Designing a minibinder against a bacterial tRNA methyltransferase domain

The target is a bacterial tRNA (guanine-N(1)-)-methyltransferase C-terminal domain-containing protein.

Target sequence: MSLYLALVHYPVCNKKGEVVSTSITNLDIHDLARSAKTFGARGVFFVTPVPSQQWFARRIIVHWSKGVGAVYNPTRKEAVELVRLADDLEAVAEAIHEQTGRDALFVATTAKPRPNALGFAALRRRLETSDEPFCLVFGTGWGLHPELFEQVDFILEPVCGPSEYNHLSVRAAVAIVLDRLLGRSEDKREHED

Starting binder sequence: QYLVLVFRFKTEEDMKEFVDRLFEYFEDSGDYDLLDALFDFPIYIVIDEDGNYVLNIIPPSFF

All structures and outcomes here are computed rather than measured, so experiments might show different effects.

The first variant is Phe41Gly, at a binder loop residue whose backbone hydrogen-bonds to target Asn26. It is predicted to bind more tightly than the starting design and becomes the incumbent, the design on which new mutations are made. The backbone bond survives, and binder Tyr32 gains contact with target Val68. Glycine's flexibility may help the loop settle.

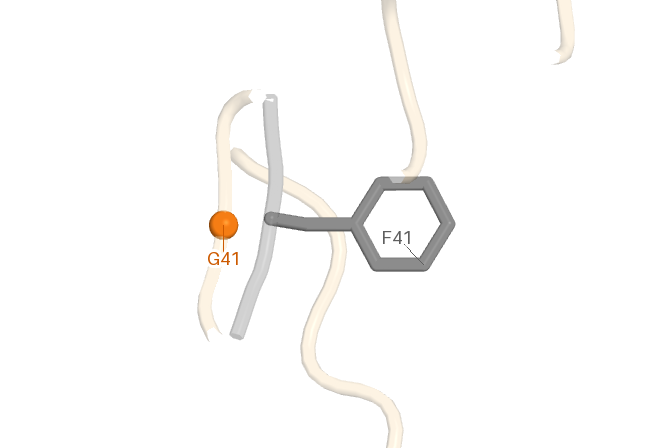
Phe41Gly, with the old side chain gray and the new one orange; target residues, blue in other close-ups, are too distant to appear. The close-ups each come from a single predicted structure, whose polar contacts are dashed; the discussion ignores those that don't recur across predictions.

Lys16Ile and Tyr32Ser change a first-helix lysine lying against target Trp55 and a second-helix tyrosine touching target Val68 and Tyr72. Once they are introduced, predicted binding weakens. Isoleucine still meets Trp55, but serine reaches only Tyr72. The lost aromatic packing may matter, although neither mutation is tested alone.

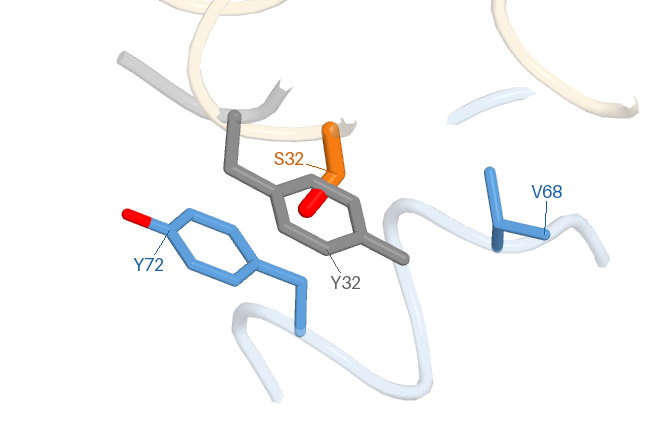
Tyr32Ser beside target Val68 and Tyr72.

Leu55Trp replaces a third-strand leucine that rests on target Phe56. The variant performs far worse than the incumbent in the prediction. Tryptophan still touches Phe56, while binder Asp36 loses a hydrogen bond to target Tyr72. The large ring plausibly crowds a space suited to leucine.

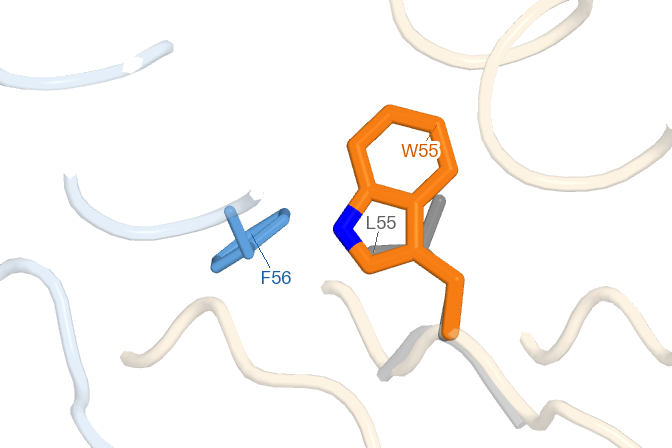
Leu55Trp beside target Phe56.

Ile45Trp alters a second-strand residue that touches target Phe56 and hydrogen-bonds through its backbone to target Ser23 and Gln53. The modelled complex is less tight than the incumbent's. Tryptophan keeps those interactions and adds packing against target Ser52 and Gln53, but binder Met15 and Tyr53 lose their contacts with target Trp55 and Ser52, respectively. Its bulk may displace these neighbours.

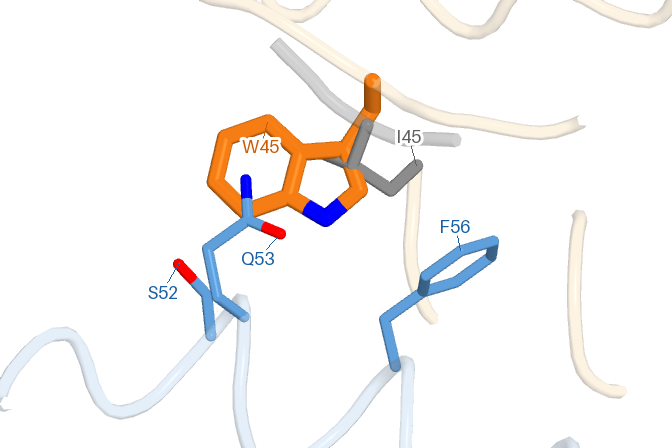
Ile45Trp among target Ser52, Gln53 and Phe56.

Tyr53Val and Leu55Tyr change third-strand residues touching target Ser52 and Phe56, respectively. With both in place, the binder is predicted to become far weaker. It has no reliable placement on the target, so new contacts cannot be read. Crowding at binder position 55 would fit the tryptophan result, but either mutation could be responsible.

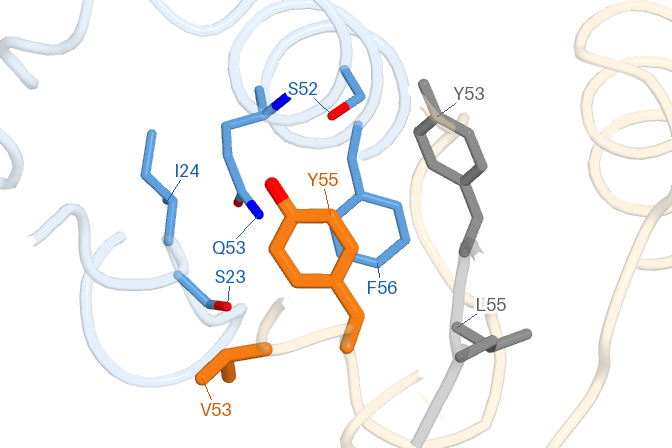
Tyr53Val and Leu55Tyr, laid onto the incumbent's pose, near target Ser52, Gln53 and Phe56.

Phe39Arg and Gly41Tyr change second-helix and loop residues whose backbones bond to target Asn26; the phenylalanine also touches target Trp64. Computed performance is on par with the incumbent, which stays. Both backbone bonds persist, as expected of bonds needing no particular side chain. Arginine lies against target His30 and Trp64 but approaches the positive target Arg76, so repulsion may offset the added packing.

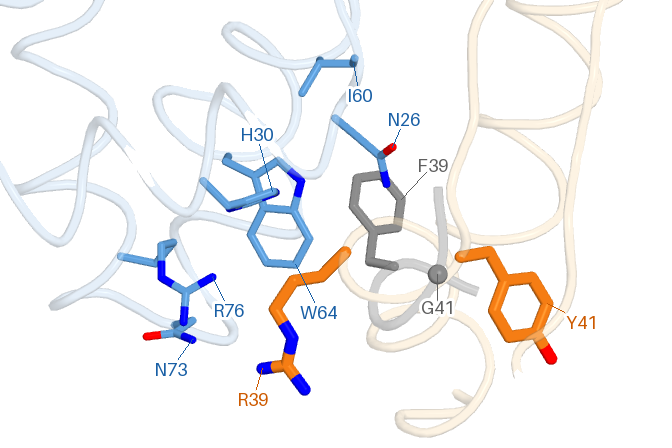
Phe39Arg and Gly41Tyr near target Asn26, His30, Trp64 and Arg76.

Glu12Lys, in the first helix, and Tyr53Leu replace residues that both touch target Ser52, the glutamate also hydrogen-bonding to its backbone. The predicted complex is far less tight than the incumbent's. Both new residues only graze Ser52. Losing this hold probably hurts, though each mutation's share is unknown.

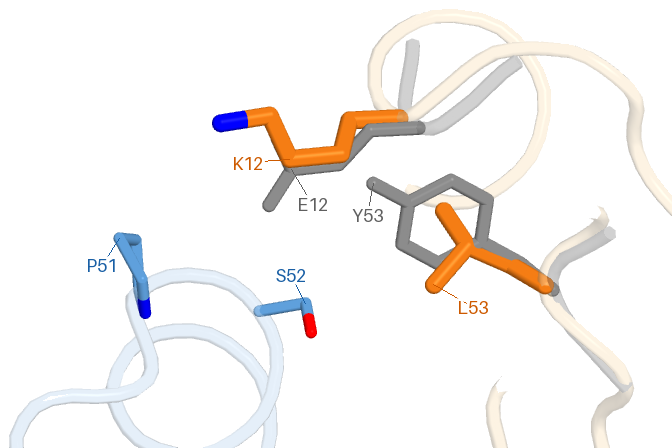
Glu12Lys and Tyr53Leu beside target Pro51 and Ser52.

Phe23Ser removes a first-helix ring lying against target Arg59, Ile60 and His63, and the accompanying Tyr53Asn removes the ring on target Ser52. Together they make the binder far weaker in the prediction. No dependable bound arrangement emerges. Small polar side chains probably cannot replace the packing of one or both rings.

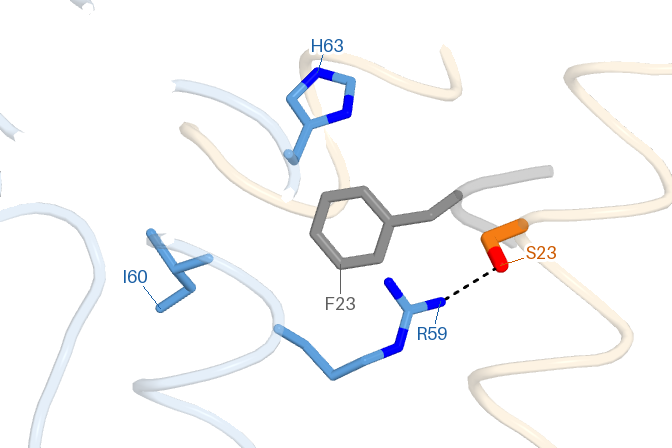
Phe23Ser beside target Arg59, Ile60 and His63.

Glu27Asp comes with Pro42Ala. The first-helix glutamate forms a salt bridge with target Arg59, hydrogen-bonds to target His63 and touches target Val68, while the second-strand proline rests on target Leu27. The variant is predicted to perform about as well as the incumbent and is not kept. Aspartate retains only Val68, and alanine just brushes target Asn26 and Leu27, suggesting that the lost contacts contribute little overall.

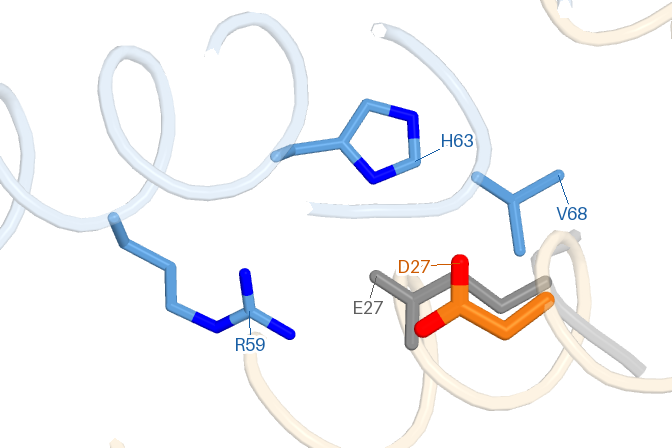
Glu27Asp near target Arg59, His63 and Val68.

Phe26Leu and Ile43Met change a first-helix residue without lasting target contact and a second-strand residue that touches target Asn26 and Phe56, bonding to Asn26 through its backbone. The modelled complex is tighter, and this variant becomes the incumbent. Both positions keep their contact patterns, while target His63 trades binder Phe23 for binder Phe39. The contacts do not explain the gain.

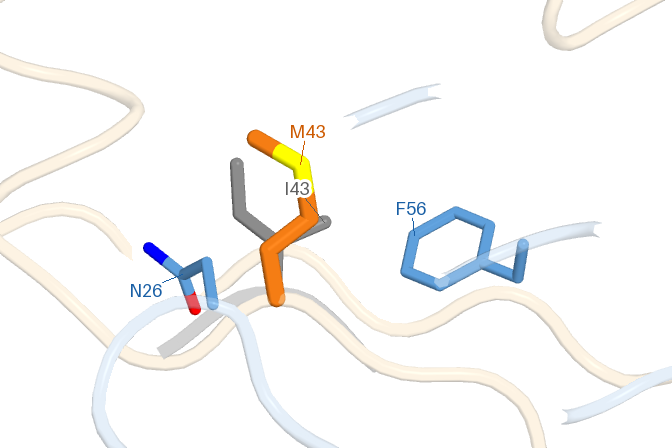
Ile43Met beside target Asn26 and Phe56.

Phe23Met and Pro42Glu replace residues now touching target Arg59 and Leu27, respectively. Once they are introduced, predicted binding tightens, and both are carried forward. Methionine reaches target Arg59 and His63. Glutamate keeps the Leu27 contact and hydrogen-bonds to target Thr25 and the backbone of target Asn26 and Leu27. A carboxylate suits exposed backbone NH groups at the start of a helix, a plausible reason for the gain, though methionine may contribute.

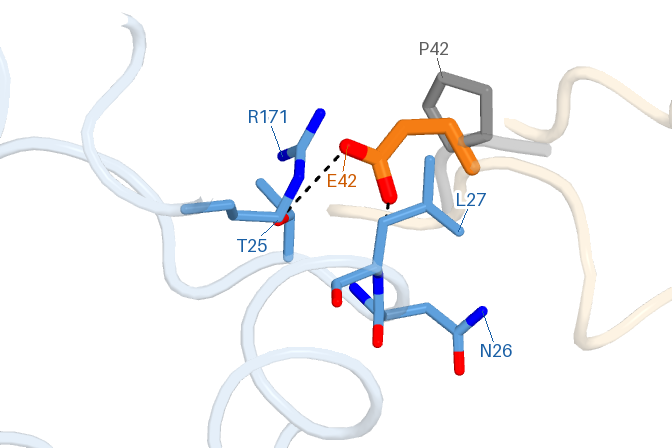
Pro42Glu near target Thr25, Asn26, Leu27 and Arg171.

Tyr44Asn and Leu55Trp replace a second-strand tyrosine lying on target Ser23 and Thr25 and the leucine on target Phe56. The variant's computed performance is far worse than the incumbent's. Asparagine only skims the target, and although tryptophan still meets Phe56, binder Val19 no longer does. This again suggests crowding at binder position 55.

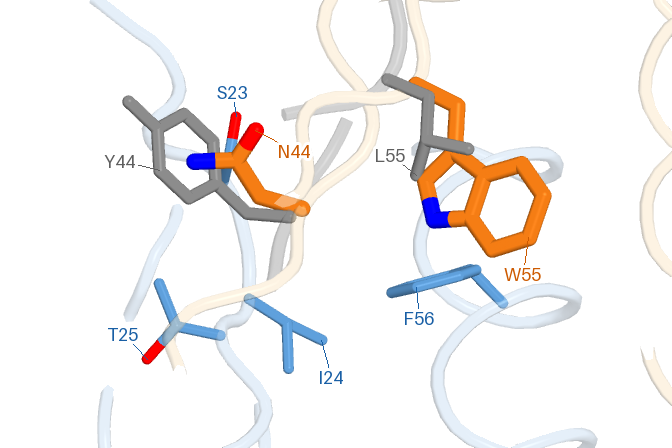
Tyr44Asn and Leu55Trp near target Ser23, Ile24, Thr25 and Phe56.

Val19Ile comes with Asp36Leu. The first-helix valine touches target Trp55 and Phe56; the second-helix aspartate touches target Tyr72, hydrogen-bonds to target Asn73 and forms a salt bridge with target Arg76. The complex is predicted to be less tight than the incumbent's. Isoleucine keeps valine's partners, whereas leucine meets target Trp64 and Tyr72 but makes neither polar interaction, a possible cause.

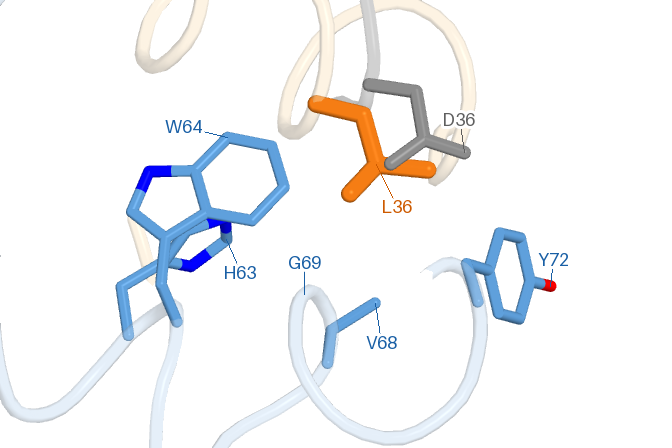
Asp36Leu, with the old binder laid onto the new pose, near target His63, Trp64, Val68 and Tyr72.

Asp36Leu alone removes the same aspartate from target Tyr72, Asn73 and Arg76. With this mutation, the binder is expected to be weaker than the incumbent. Leucine again lies against target Trp64 and Tyr72, and binder Glu27 loses its bonds to target Arg59 and His63. Hydrophobic contact apparently cannot replace the aspartate's charge pairing and hydrogen bond.

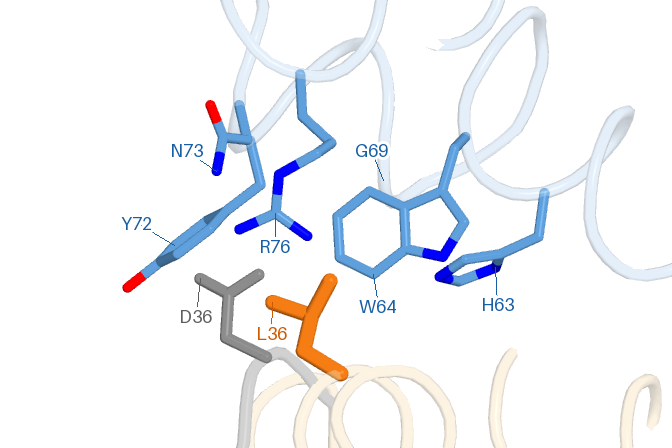
Asp36Leu among target Trp64, Tyr72, Asn73 and Arg76.

Leu55Arg replaces the leucine on target Phe56 with a charged residue. In the prediction it performs far worse than the incumbent, and its position on the target is uncertain. Every replacement tried here is larger and more polar than leucine, suggesting a snug, nonpolar site.

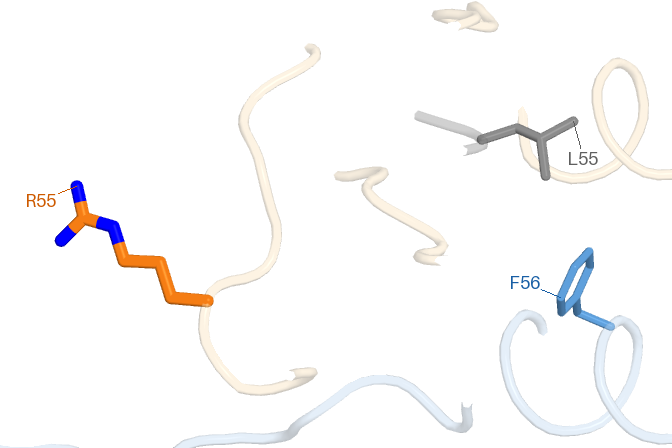
Leu55Arg, laid onto the incumbent's pose, beside target Phe56.

Asp40Asn changes a second-helix aspartate that forms a salt bridge with target Arg76. The modelled complex is less tight than the incumbent's. Asparagine loses the bridge and merely grazes target Leu27, while binder Asp36 and Phe39 lose hydrogen bonds to target Asn73 and Arg76, respectively. Since size hardly changes, charge is the likely reason.

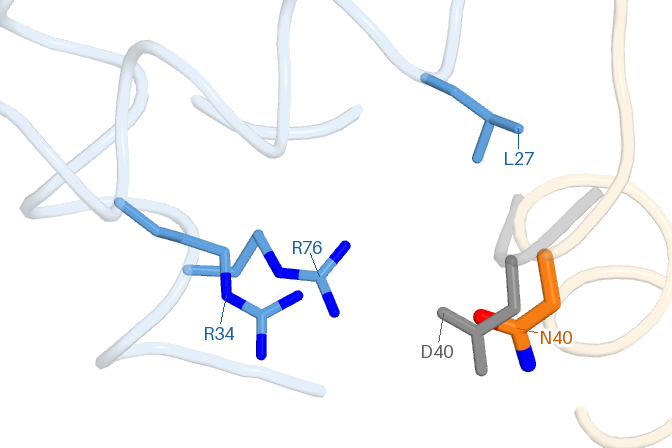
Asp40Asn near target Leu27, Arg34 and Arg76.

Tyr44Asn alone removes the ring lying on target Ser23 and Thr25. Once it is introduced, the binder is predicted to become weaker. Asparagine keeps only Thr25, and binder Glu42 loses its bonds to the target backbone. The tyrosine may both provide packing and position its strand.

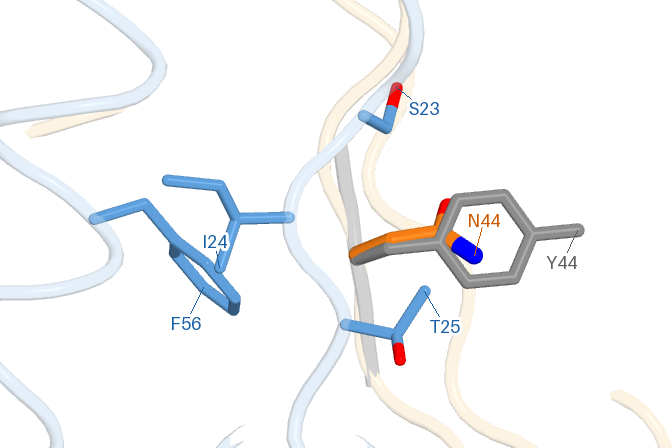
Tyr44Asn near target Ser23, Ile24, Thr25 and Phe56.

The best design overall carries Phe23Met, Phe26Leu, Phe41Gly, Pro42Glu and Ile43Met. It is predicted to bind far better than the starting design, with a confidently modelled interface.

Final binder sequence: QYLVLVFRFKTEEDMKEFVDRLMEYLEDSGDYDLLDALFDGEMYIVIDEDGNYVLNIIPPSFF

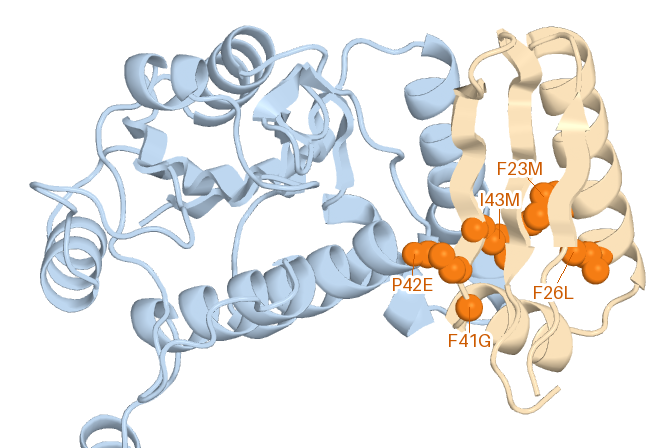
The final complex, with the target pale blue, the binder pale orange and the side chains that differ from the start as orange spheres.

The predictions favor a binder whose loop and second strand hydrogen-bond through their backbone to target Ser23, Asn26 and Gln53. In this stretch of the binder they favor glycine at 41, tyrosine at 44 and isoleucine over tryptophan at 45. A hydrogen-bonding glutamate at 42, flexible methionines at 23 and 43, and leucine at 26 also belong to the best design, though each arrives in a pair of mutations.

Elsewhere, the predictions favor a compact, nonpolar leucine at binder position 55 against target Phe56, and acidic side chains at binder positions 36 and 40 facing target Arg76. Binder Glu12 and Tyr53 on target Ser52, and binder Tyr32 on target Val68 and Tyr72, seem worth keeping, on evidence from paired mutations only. The changes to avoid are extra bulk at binder positions 45 and 55, positive charge at 55, a small polar residue at 44, and loss of either negative charge beside target Arg76.